Antibody Fv design against a LysR-family helix-turn-helix protein

This site sets arginines and glutamates side by side on a mostly helical surface, with nonpolar side chains scattered among them. A binder has to cover the nonpolar patches while giving the neighbouring charges acceptable partners. The target is a LysR-family regulatory helix-turn-helix protein from Actinomadura madurae, possibly a single domain of it.

Target sequence: MDVDTRSLRYFIEVAEQLNFTRASERLFVSQPALSRRIRALEDGLRTTLFERDGREVRLTAAGESLLPAARRLVADWQAAQRVTRVAAAERARVLRVAFEALCWPLDGASRPVTDFAGVVRHLAADS

Starting Fv: VH: EVQLQQSGAELVKPGASVKLSCKASGYTFLEFFIYWVKQRPGQGPEWIGEISAGYVSTKFNEKFKSKATLTVDKSSSTAYIQLSSLTSEDSAVYYCSSTPNDGLLLDEFQYWGQGTTLTVSS VL: DVVMTQTPKFLLVSAGDRVTITCKASQSVYGSLAWYQQKPGQSPKLLIYYASFRYTGVPDRFTGSGYGTDFTFTISAVQAEDLAVYFCQQSFGGRLTFGGGTKLEIK

In silico complex, binder last:
């Protein structure tokens, strides 16, 4: 079964608020859209995650089991995204410095270097 | 770089009302949920309530429902708490706090104002 | 309302000591518990969320554990800069309550 982080965020918000209207406000979506996404998640898992009794919303045993896993998955995904962005920024910085060293003086008095491989190795070692 | 800047210290008499402010900068105000927390010396903090800047909807700790009114001014990105019928029990530091809607934190507060000291004295 | 009982209220330790602080909830809050550090004259700073997740930039010596009703916060080797009040906060069901706080002092 495919799980996307939006479905997990919707589940987490409803689980933590125990209130679909409040959760929909916090997610900036309509309550019907939120309910449909939760129902789709329940259908995909072939189990209910919430019990709705008039005004009251409660987690089922399956919902209780999913909650810590969902929080971990979202946190791990966001950590992976952060690591990916840092890696991309470091590569762009290395390439920009290497270009400046080869094509233009770093301080106006410097000459371009002719050993491009040496410059790249030196800058990469700082990472 | 979200920042919450609160208004300055207040000295007021019992029975009066006071309005404290919390100006937000660094992200879209309509995505804000602004929380208010009361902290007296030597005591644990108390959650007063929260307001959605976008929906202008509120949620309160029942203890504070008759004491506090929460409002926002969207044009100035400022949230307010008004405290009425003040007594010495209302003397405390009042914080505003916020969590952006990013999926990581829900009701865990990454951003805090510097606090406003309220003193109610005869 | 969920009552959070935090112990101890006060700790005096030496640099390098291990510190343990406990919060107990009057009913299950699952993992919806955060830990904050509040240094003198400052606003609170988030350290731990969802019982055990270290917030970005928080040093490894700060850890949290627990689930349900019993939660523990640990500083593995206390440093002088850790002088602060520490408190827990539960948020399950959209109602927030805080522990009474633990004042940590370093000899």
């Amino acid at each position: 079964m495919d799980v996307d982080t939006r479905s997990l965020r919707y589940f987490i918000e409803v689980a933590e608020q125990l209130n679909f209207t409040r959760a929909s406000e916090r997610l900036f979506v309509s309550q019907p859209a939120l309910s449909r996404r939760i129902r789709a998640l329940e259908d995909g898992l072939r189990t209910t995650l919430f019990e709705r009794d008039g005004r009251e919303v409660r987690l089922t045993a399956a919902g209780e089991s999913l909650l810590p896993a969902a929080r971990r998955l979202v946190a791990d995904w966001q950590a992976a995204q952060r690591v990916t962005r840092v890696a991309a920024a470091e590569r762009a910085r290395v390439l920009r410095v290497a270009f400046e060293a080869l094509c233009w003086p770093l301080d106006g008095a410097s000459r371009p270097v002719t050993d491009f491989a040496g410059v790249v190795r030196h800058l990469a070692a700082d990472s | 770089e979200v920042q919450l800047q609160q208004s300055g210290a207040e000295l007021v008499k019992p029975g009066a009302s006071v309005k404290l402010s919390c100006k937000a900068s660094g992200y879209t105000f309509l995505e804000f949920f602004i929380y208010w927390v009361k902290q007296r010396p030597g005591q644990g903090p108390e959650w007063i309530g929260e307001i959605s800047a976008g929906y202008v909807s509120t949620k309160f700790n029942e203890k504070f429902k008759s004491k506090a009114t929460l409002t926002v001014d969207k044009s100035s990105s400022t949230a307010y708490i008004q405290l009425s019928s003040l007594t010495s029990e209302d003397s405390a530091v009042y914080y505003c706090s916020s969590t952006p809607n990013d999926g990581l934190l829900l009701d865990e507060f990454q951003y805090w104002g510097q606090g406003t000291t309220l003193t109610v004295s005869s | 309302d969920v009552v959070m009982t935090q112990t101890p209220k006060f700790l005096l330790v030496s640099a390098g000591d291990r510190v343990t602080i406990t919060c107990k909830a009057s009913q299950s809050v699952y993992g919806s518990l955060a830990w904050y550090q509040q240094k003198p004259g400052q606003s609170p700073k988030l350290l731990i969320y969802y019982a055990s997740f270290r917030y970005t930039g928080v040093p490894d010596r700060f850890t949290g554990s627990g689930y349900g009703t019993d939660f523990t916060f640990t500083i593995s080797a206390v440093q002088a800069e850790d002088l602060a009040v520490y408190f827990c906060q539960q948020s399950f069901g959209g109602r927030l309550t805080f522990g009474g706080g633990t004042k940590l002092e370093i000899k």

All structures and binding outcomes here are computed estimates, and none has been measured. HC and LC mark the antibody's heavy and light chains, each numbered sequentially, and residues without either label belong to the target. Each mutant is built on the current lead and compared with it, beginning with the starting Fv.

Mutant 1. The changes are LC Y50V in CDR-L2 and LC F92Y in CDR-L3. LC Y50 lies against target P68 and R71, and LC F92 against L18 and L59. When both are introduced, predicted binding declines sharply. No reliable complex emerges, so the new contacts are unknown. Valine may be too short to replace the ring, or the added hydroxyl may sit poorly among leucines. Both changes are dropped.

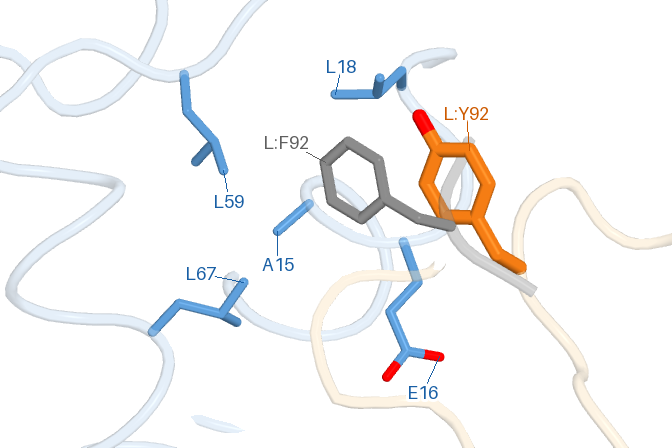
LC F92Y near target E16, L18 and L59, with the old side chain gray, the new one orange and the target's residues blue. Throughout, dashed lines are the polar contacts of just the one model drawn; the text goes by what most predictions agree on, which may be fewer bonds.

Mutant 2. This combines HC L104Q, LC S32N and LC Y49W. HC L104 in CDR-H3 rests on target A75 and Q78 and hydrogen-bonds to R71 through its backbone. LC S32 in CDR-L1 hydrogen-bonds to E16, while framework LC Y49 only grazes R71 and A75. The mutant should bind far less avidly than the current lead, and its placement is uncertain. Lost nonpolar contact at HC 104 or crowding by the larger LC side chains could be responsible. None is kept.

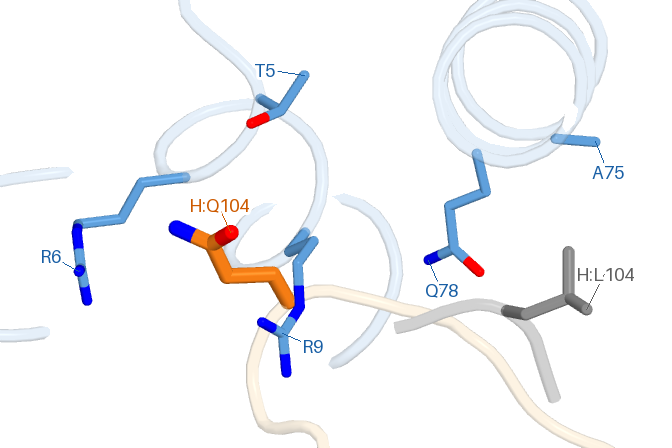
HC L104Q, laid onto the earlier design's pose, near target R9, A75 and Q78.

Mutant 3. HC D102E lengthens a CDR-H3 residue whose backbone hydrogen-bonds to target Q78. As a result, predicted affinity drops steeply, with no dependable binding geometry. The charge is the same and the original contact uses the backbone, so the contacts do not explain this. Aspartate may help shape the loop, and it stays.

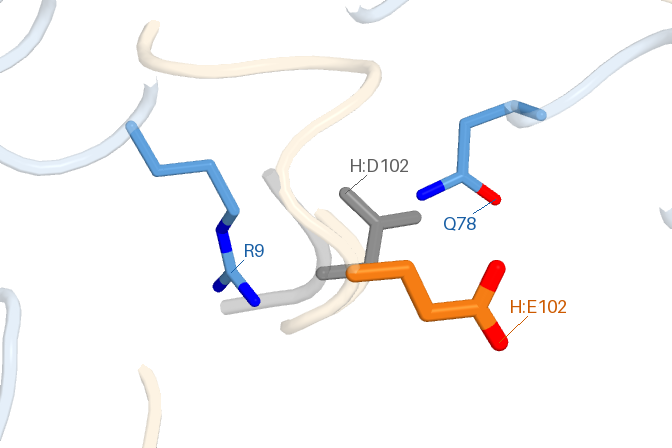
HC D102E beside target R9 and Q78.

Mutant 4. The changes are HC L106I, HC D107N and LC S32D. In CDR-H3, HC L106 touches target I12, E13 and E16, with a backbone hydrogen bond to R26, and HC D107 hydrogen-bonds to Q17 and forms a salt bridge with R26. LC S32 hydrogen-bonds to E16. Following these changes, the complex is predicted to be much less stable and cannot be placed with confidence. Repulsion between LC D32 and E16 is a plausible cause, though that change is not isolated. The set is discarded.

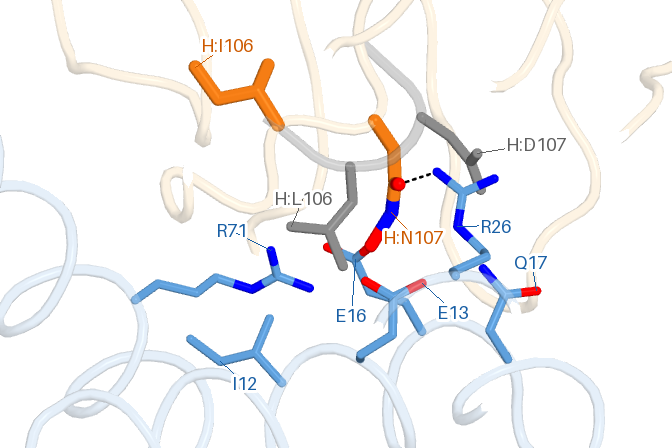
HC L106I and HC D107N among target I12, E13, E16, Q17 and R26.

Mutant 5. HC L106F puts a ring in place of the leucine that touches target I12, E13 and E16. When it is introduced, predicted binding improves. The phenylalanine keeps I12, E13 and the backbone bond to R26, and trades E16 for R71. Elsewhere, HC F33 loses contact with F28. This spot appears to suit a hydrophobic group that covers I12 and the carbon stems of nearby charged residues. The mutant becomes the current lead.

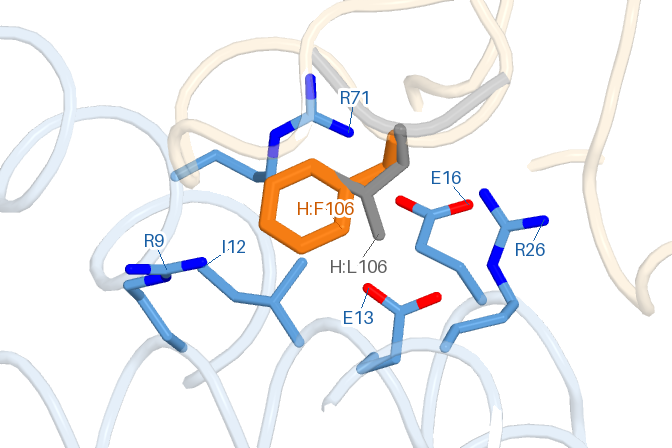
HC L106F among target I12, E13, E16, R26 and R71.

Mutant 6. HC L105P alters a CDR-H3 residue with no lasting target contact. The proline-containing binder should bind far less avidly than the current lead, and no trustworthy complex is found. Proline removes a backbone NH and restricts the chain, which probably disturbs the contacting residues on either side. Leucine stays.

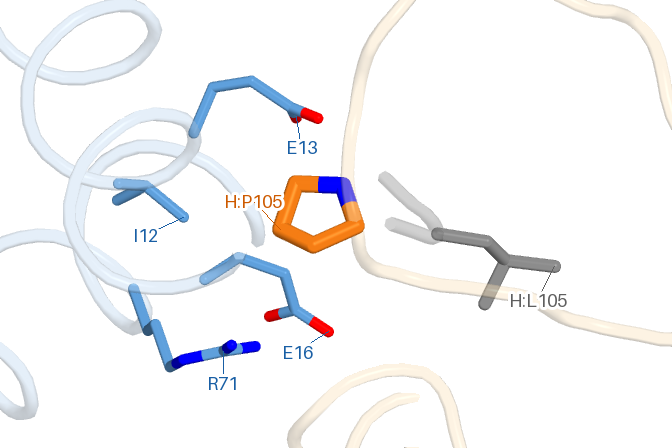
HC L105P with target I12, E13, E16 and R71.

Mutant 7. HC D107T replaces the aspartate that engages target Q17 and R26. As a result, computed affinity decreases greatly, and the binding mode is unresolved. Threonine branches close to the backbone, and its hydroxyl may not reach the partners that aspartate does. The change is dropped.

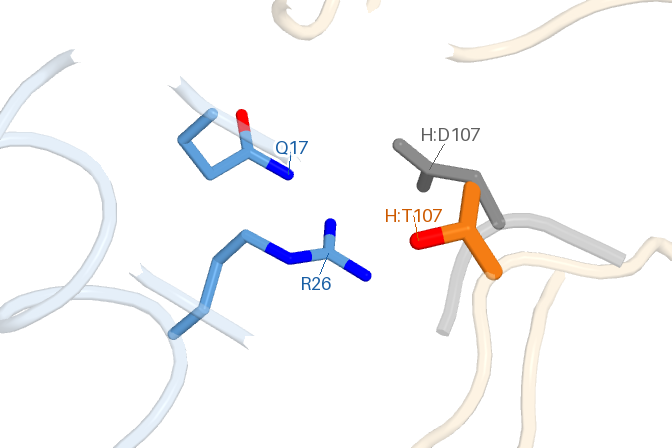
HC D107T beside target Q17 and R26.

Mutant 8. HC G54Y is paired with HC D107N. The CDR-H2 glycine has no regular target contact, while the aspartate bonds to target Q17 and R26. Following the changes, the modelled complex is more stable. HC Y54 lies against F28, and HC N107 hydrogen-bonds to Q17 and R26. The new ring probably buries more of F28, while asparagine preserves aspartate's shape and polar partners without its charge. Their separate contributions are unknown, and both enter the current lead.

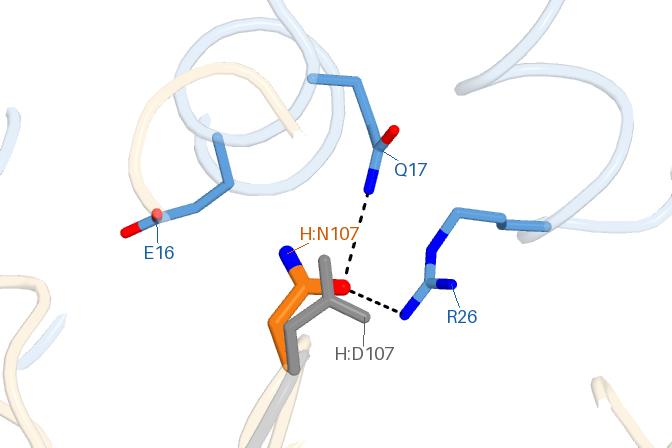
HC D107N with target E16, Q17 and R26.

Mutant 9. The changes are HC E31D, HC F33Y and LC Y50F. In CDR-H1, HC E31 touches target F28 and HC F33 touches E25 and R26, while LC Y50 covers P68 and R71. When these are introduced, predicted binding declines strongly. HC D31 hardly reaches F28, HC Y33 retains only R26, and LC F50 adds L67 to its contacts. HC T58 and HC K59 pick up R22, but HC E50 loses its salt bridge to it. Looser heavy-chain packing or the missing LC hydroxyl could matter. None is kept.

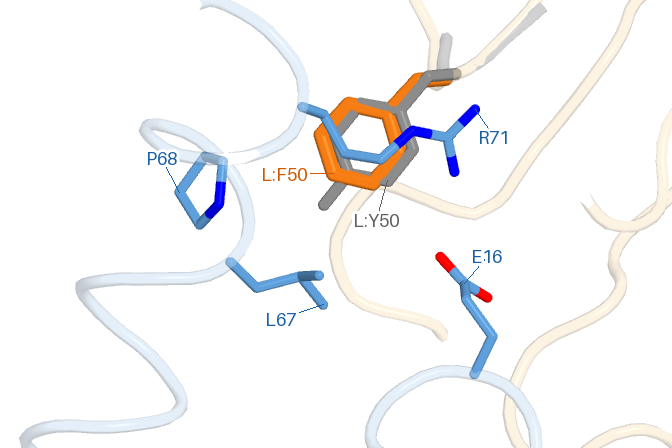
LC Y50F near target L67, P68 and R71.

Mutant 10. HC G103A and LC G93N each give a glycine a side chain. HC G103 in CDR-H3 brushes target R9, V74 and Q78, and LC G93 in CDR-L3 makes a backbone-to-backbone hydrogen bond with E16. The mutant should bind much less avidly than the current lead. HC A103 now touches R9, and LC N93 keeps its bond and adds L18, so the contacts do not account for the loss. Either loop may need backbone angles that favor glycine. Both glycines stay.

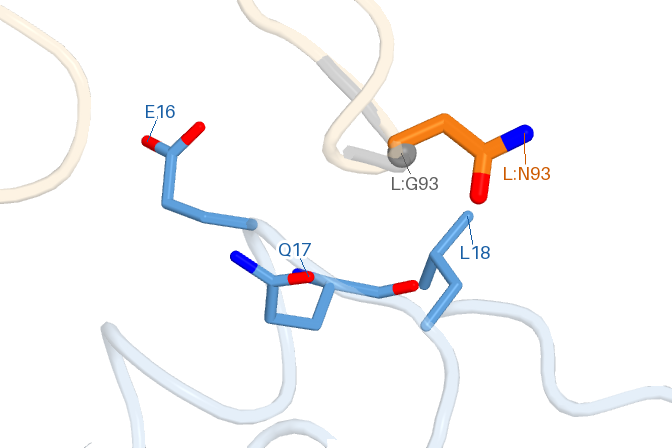
LC G93N beside target E16, Q17 and L18.

Mutant 11. HC L105P is tried on the lead that now carries HC Y54 and HC N107, where the leucine still has no stable target contact. As a result, predicted affinity falls a long way. Proline makes no contact either. HC N101 gains F28, but the backbone bonds from HC D102 to Q78 and HC F106 to R26 disappear, suggesting a distorted CDR-H3. The change is dropped.

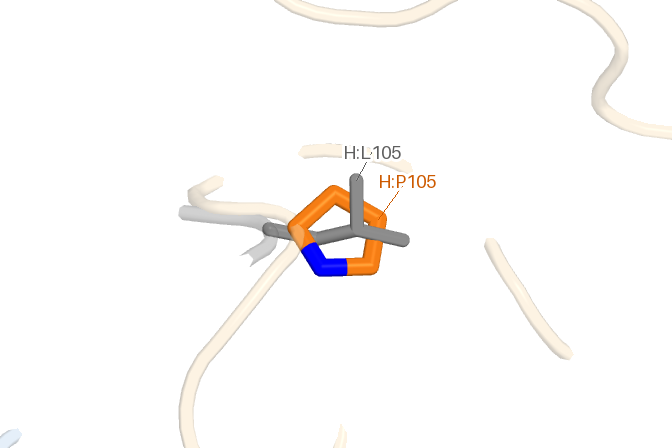
HC L105P, with no target residue close enough to be drawn.

Mutant 12. LC Y50Q replaces the ring over target P68 and R71 with a flexible amide. Following this change, the complex is predicted to be far less stable. Glutamine keeps R71 but loses P68. HC F106, HC E108 and LC F53 all lose their hold on R71, although LC S32 gains a hydrogen bond to it and HC F106 picks up E16. Tyrosine probably both covers the proline and positions the arginine for its other partners. It stays.

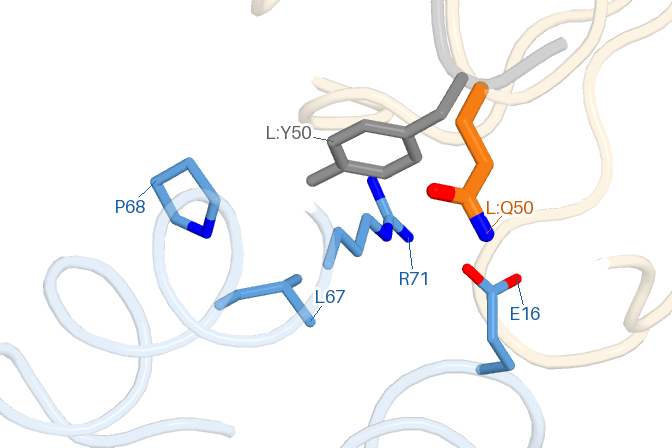
LC Y50Q near target L67, P68 and R71.

Mutant 13. This combines HC F106I, LC Y30H and LC Y55H. HC F106 touches target R9, I12, E13 and R71, with its backbone bonded to R26. LC Y30 in CDR-L1 rests on E64 and hydrogen-bonds to it, and LC Y55 in CDR-L2 has no consistent contact. When the three are introduced, predicted binding improves. HC I106 contacts I12 and E16 and keeps the R26 bond. LC H30 touches E64 without the hydrogen bond, and LC H55 stays clear of the target. HC L104 gains V74, while HC E108 loses its salt bridge to R71. The smaller isoleucine may let CDR-H3 settle more snugly, but no change is isolated. All three enter the current lead.

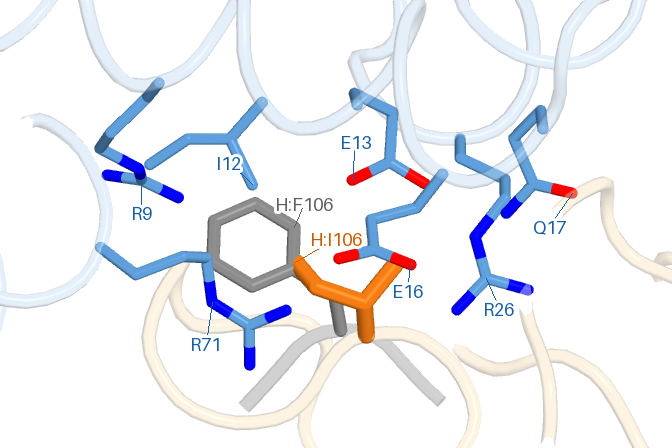
HC F106I among target R9, I12, E13, E16, R26 and R71.

Mutant 14. The changes are HC E31R, HC L105P and LC S52D. HC E31 now only skims target F28, and neither HC L105 nor LC S52 in CDR-L2 has a steady partner. The mutant should bind less avidly than the current lead. HC R31 lies against F28, HC P105 grazes I12, and LC D52 forms a salt bridge with R72. LC H30 and LC S32 gain hydrogen bonds to R71. However, HC D102 loses its backbone bond to Q78, and HC L104 loses both its bond to R71 and its contact with A75. Disruption of CDR-H3 seems to outweigh the gains, and the set is discarded.

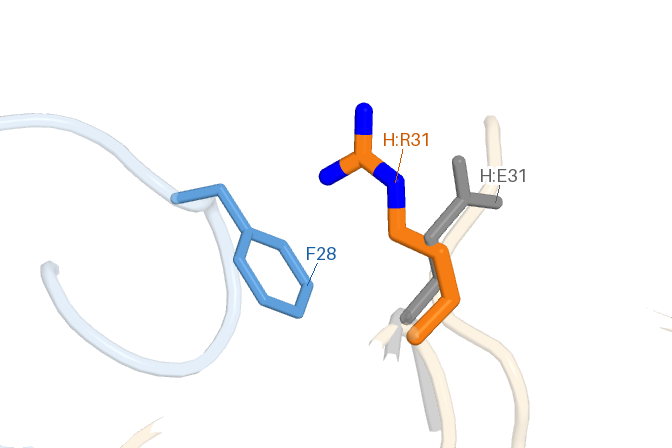
HC E31R beside target F28.

Mutant 15. HC E31R and HC L105P are made without LC S52D, again replacing a marginal contact with target F28 and a leucine with no partner. As a result, computed affinity decreases sharply. HC R31 scarcely meets F28, and the proline finds no partner. HC F33 loses E25, HC I106 loses E16, and HC L104 loses its backbone bond to R71. The milder loss in mutant 14 suggests that LC S52D compensates in part, perhaps through R72. Neither change is kept.

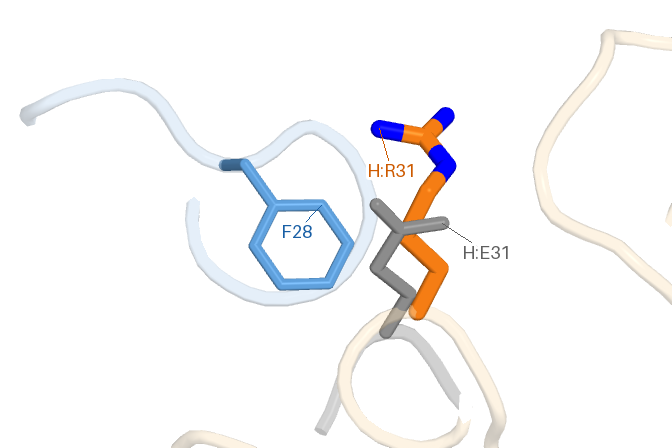
HC E31R with target F28.

Mutant 16. This combines HC T58V, LC Y50T and LC F53E. HC T58 in CDR-H2 has no persistent contact here. In CDR-L2, LC Y50 covers target P68 and R71, and LC F53 covers R71, R72 and A75. Following the changes, the modelled complex is much less stable. HC V58 just brushes R22, LC T50 keeps only R71, and HC L104 loses V74. LC E53 finds no partner despite the nearby arginines. Removing both rings probably leaves this helix poorly covered. All three are dropped.

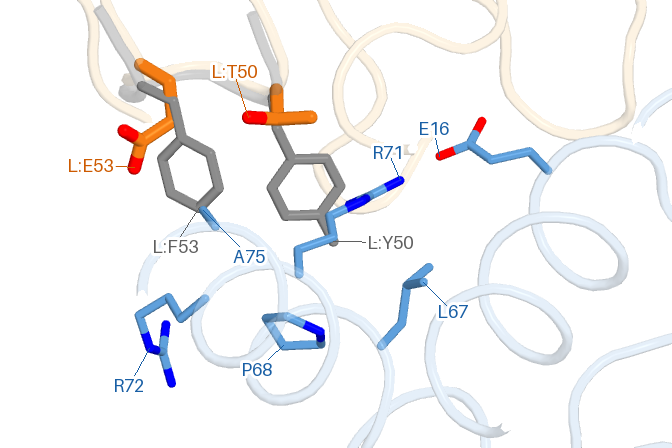
LC Y50T and LC F53E near target P68, R71, R72 and A75.

Mutant 17. HC L105P is made alone on the lead carrying HC I106, where the leucine again has no regular contact. When it is introduced, predicted binding declines steeply. Proline adds no contact, while HC L104 loses its backbone bond to target R71 and HC I106 loses E16. The effect again appears to travel through the loop to its neighbours. Leucine stays.

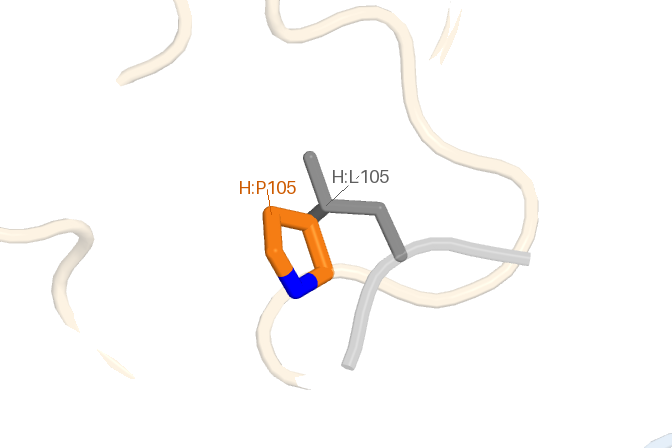
HC L105P, with no target residue near enough to show.

The best design is mutant 13, which differs from the start by HC G54Y, HC L106I, HC D107N, LC Y30H and LC Y55H. It is predicted to bind far better than the starting Fv, and its interface is modelled with confidence.

Final Fv: VH: EVQLQQSGAELVKPGASVKLSCKASGYTFLEFFIYWVKQRPGQGPEWIGEISAYYVSTKFNEKFKSKATLTVDKSSSTAYIQLSSLTSEDSAVYYCSSTPNDGLLINEFQYWGQGTTLTVSS VL: DVVMTQTPKFLLVSAGDRVTITCKASQSVHGSLAWYQQKPGQSPKLLIYYASFRHTGVPDRFTGSGYGTDFTFTISAVQAEDLAVYFCQQSFGGRLTFGGGTKLEIK

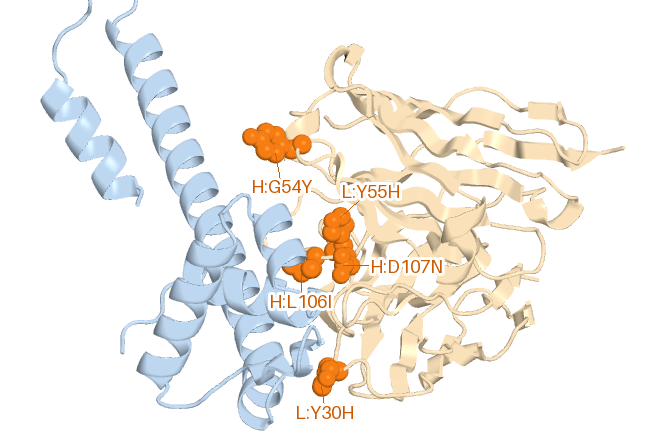
The final complex, with the target pale blue, the binder pale orange and the side chains that differ from the start as orange spheres.

The predictions favor a binder that combines nonpolar packing with well-placed hydrogen bonds. CDR-H3 carries the centre, with leucine at HC 104 over target V74, A75 and Q78, a hydrophobic side chain at HC 106 against I12, and asparagine or aspartate at HC 107 facing Q17. Its backbone bonds to R26, R71 and Q78. Aromatic rings surround it: HC F33, HC Y54 and HC Y55 over E25, R26 and F28, LC Y50, LC F53 and LC Y67 along the helix from P68 to A75, and LC F92 on L18 and L59. Target E16 takes hydrogen bonds from LC S32 and the backbones of LC G93 and LC G94, while HC Y35 bonds to R26 and HC S57 to R22 and E25. The final model has no steady salt bridge, although an acid at LC 52 facing R72 merits a test on its own.

The clearest predicted penalties come from proline at HC 105, glutamate at HC 102, threonine at HC 107 and glutamine at LC 50, where every other replacement for tyrosine also appears in a poorer mutant. Evidence from combined changes further argues against enlarging LC S32, replacing the glycines at HC 103 and LC 93, or trading the LC F53 ring for a charge.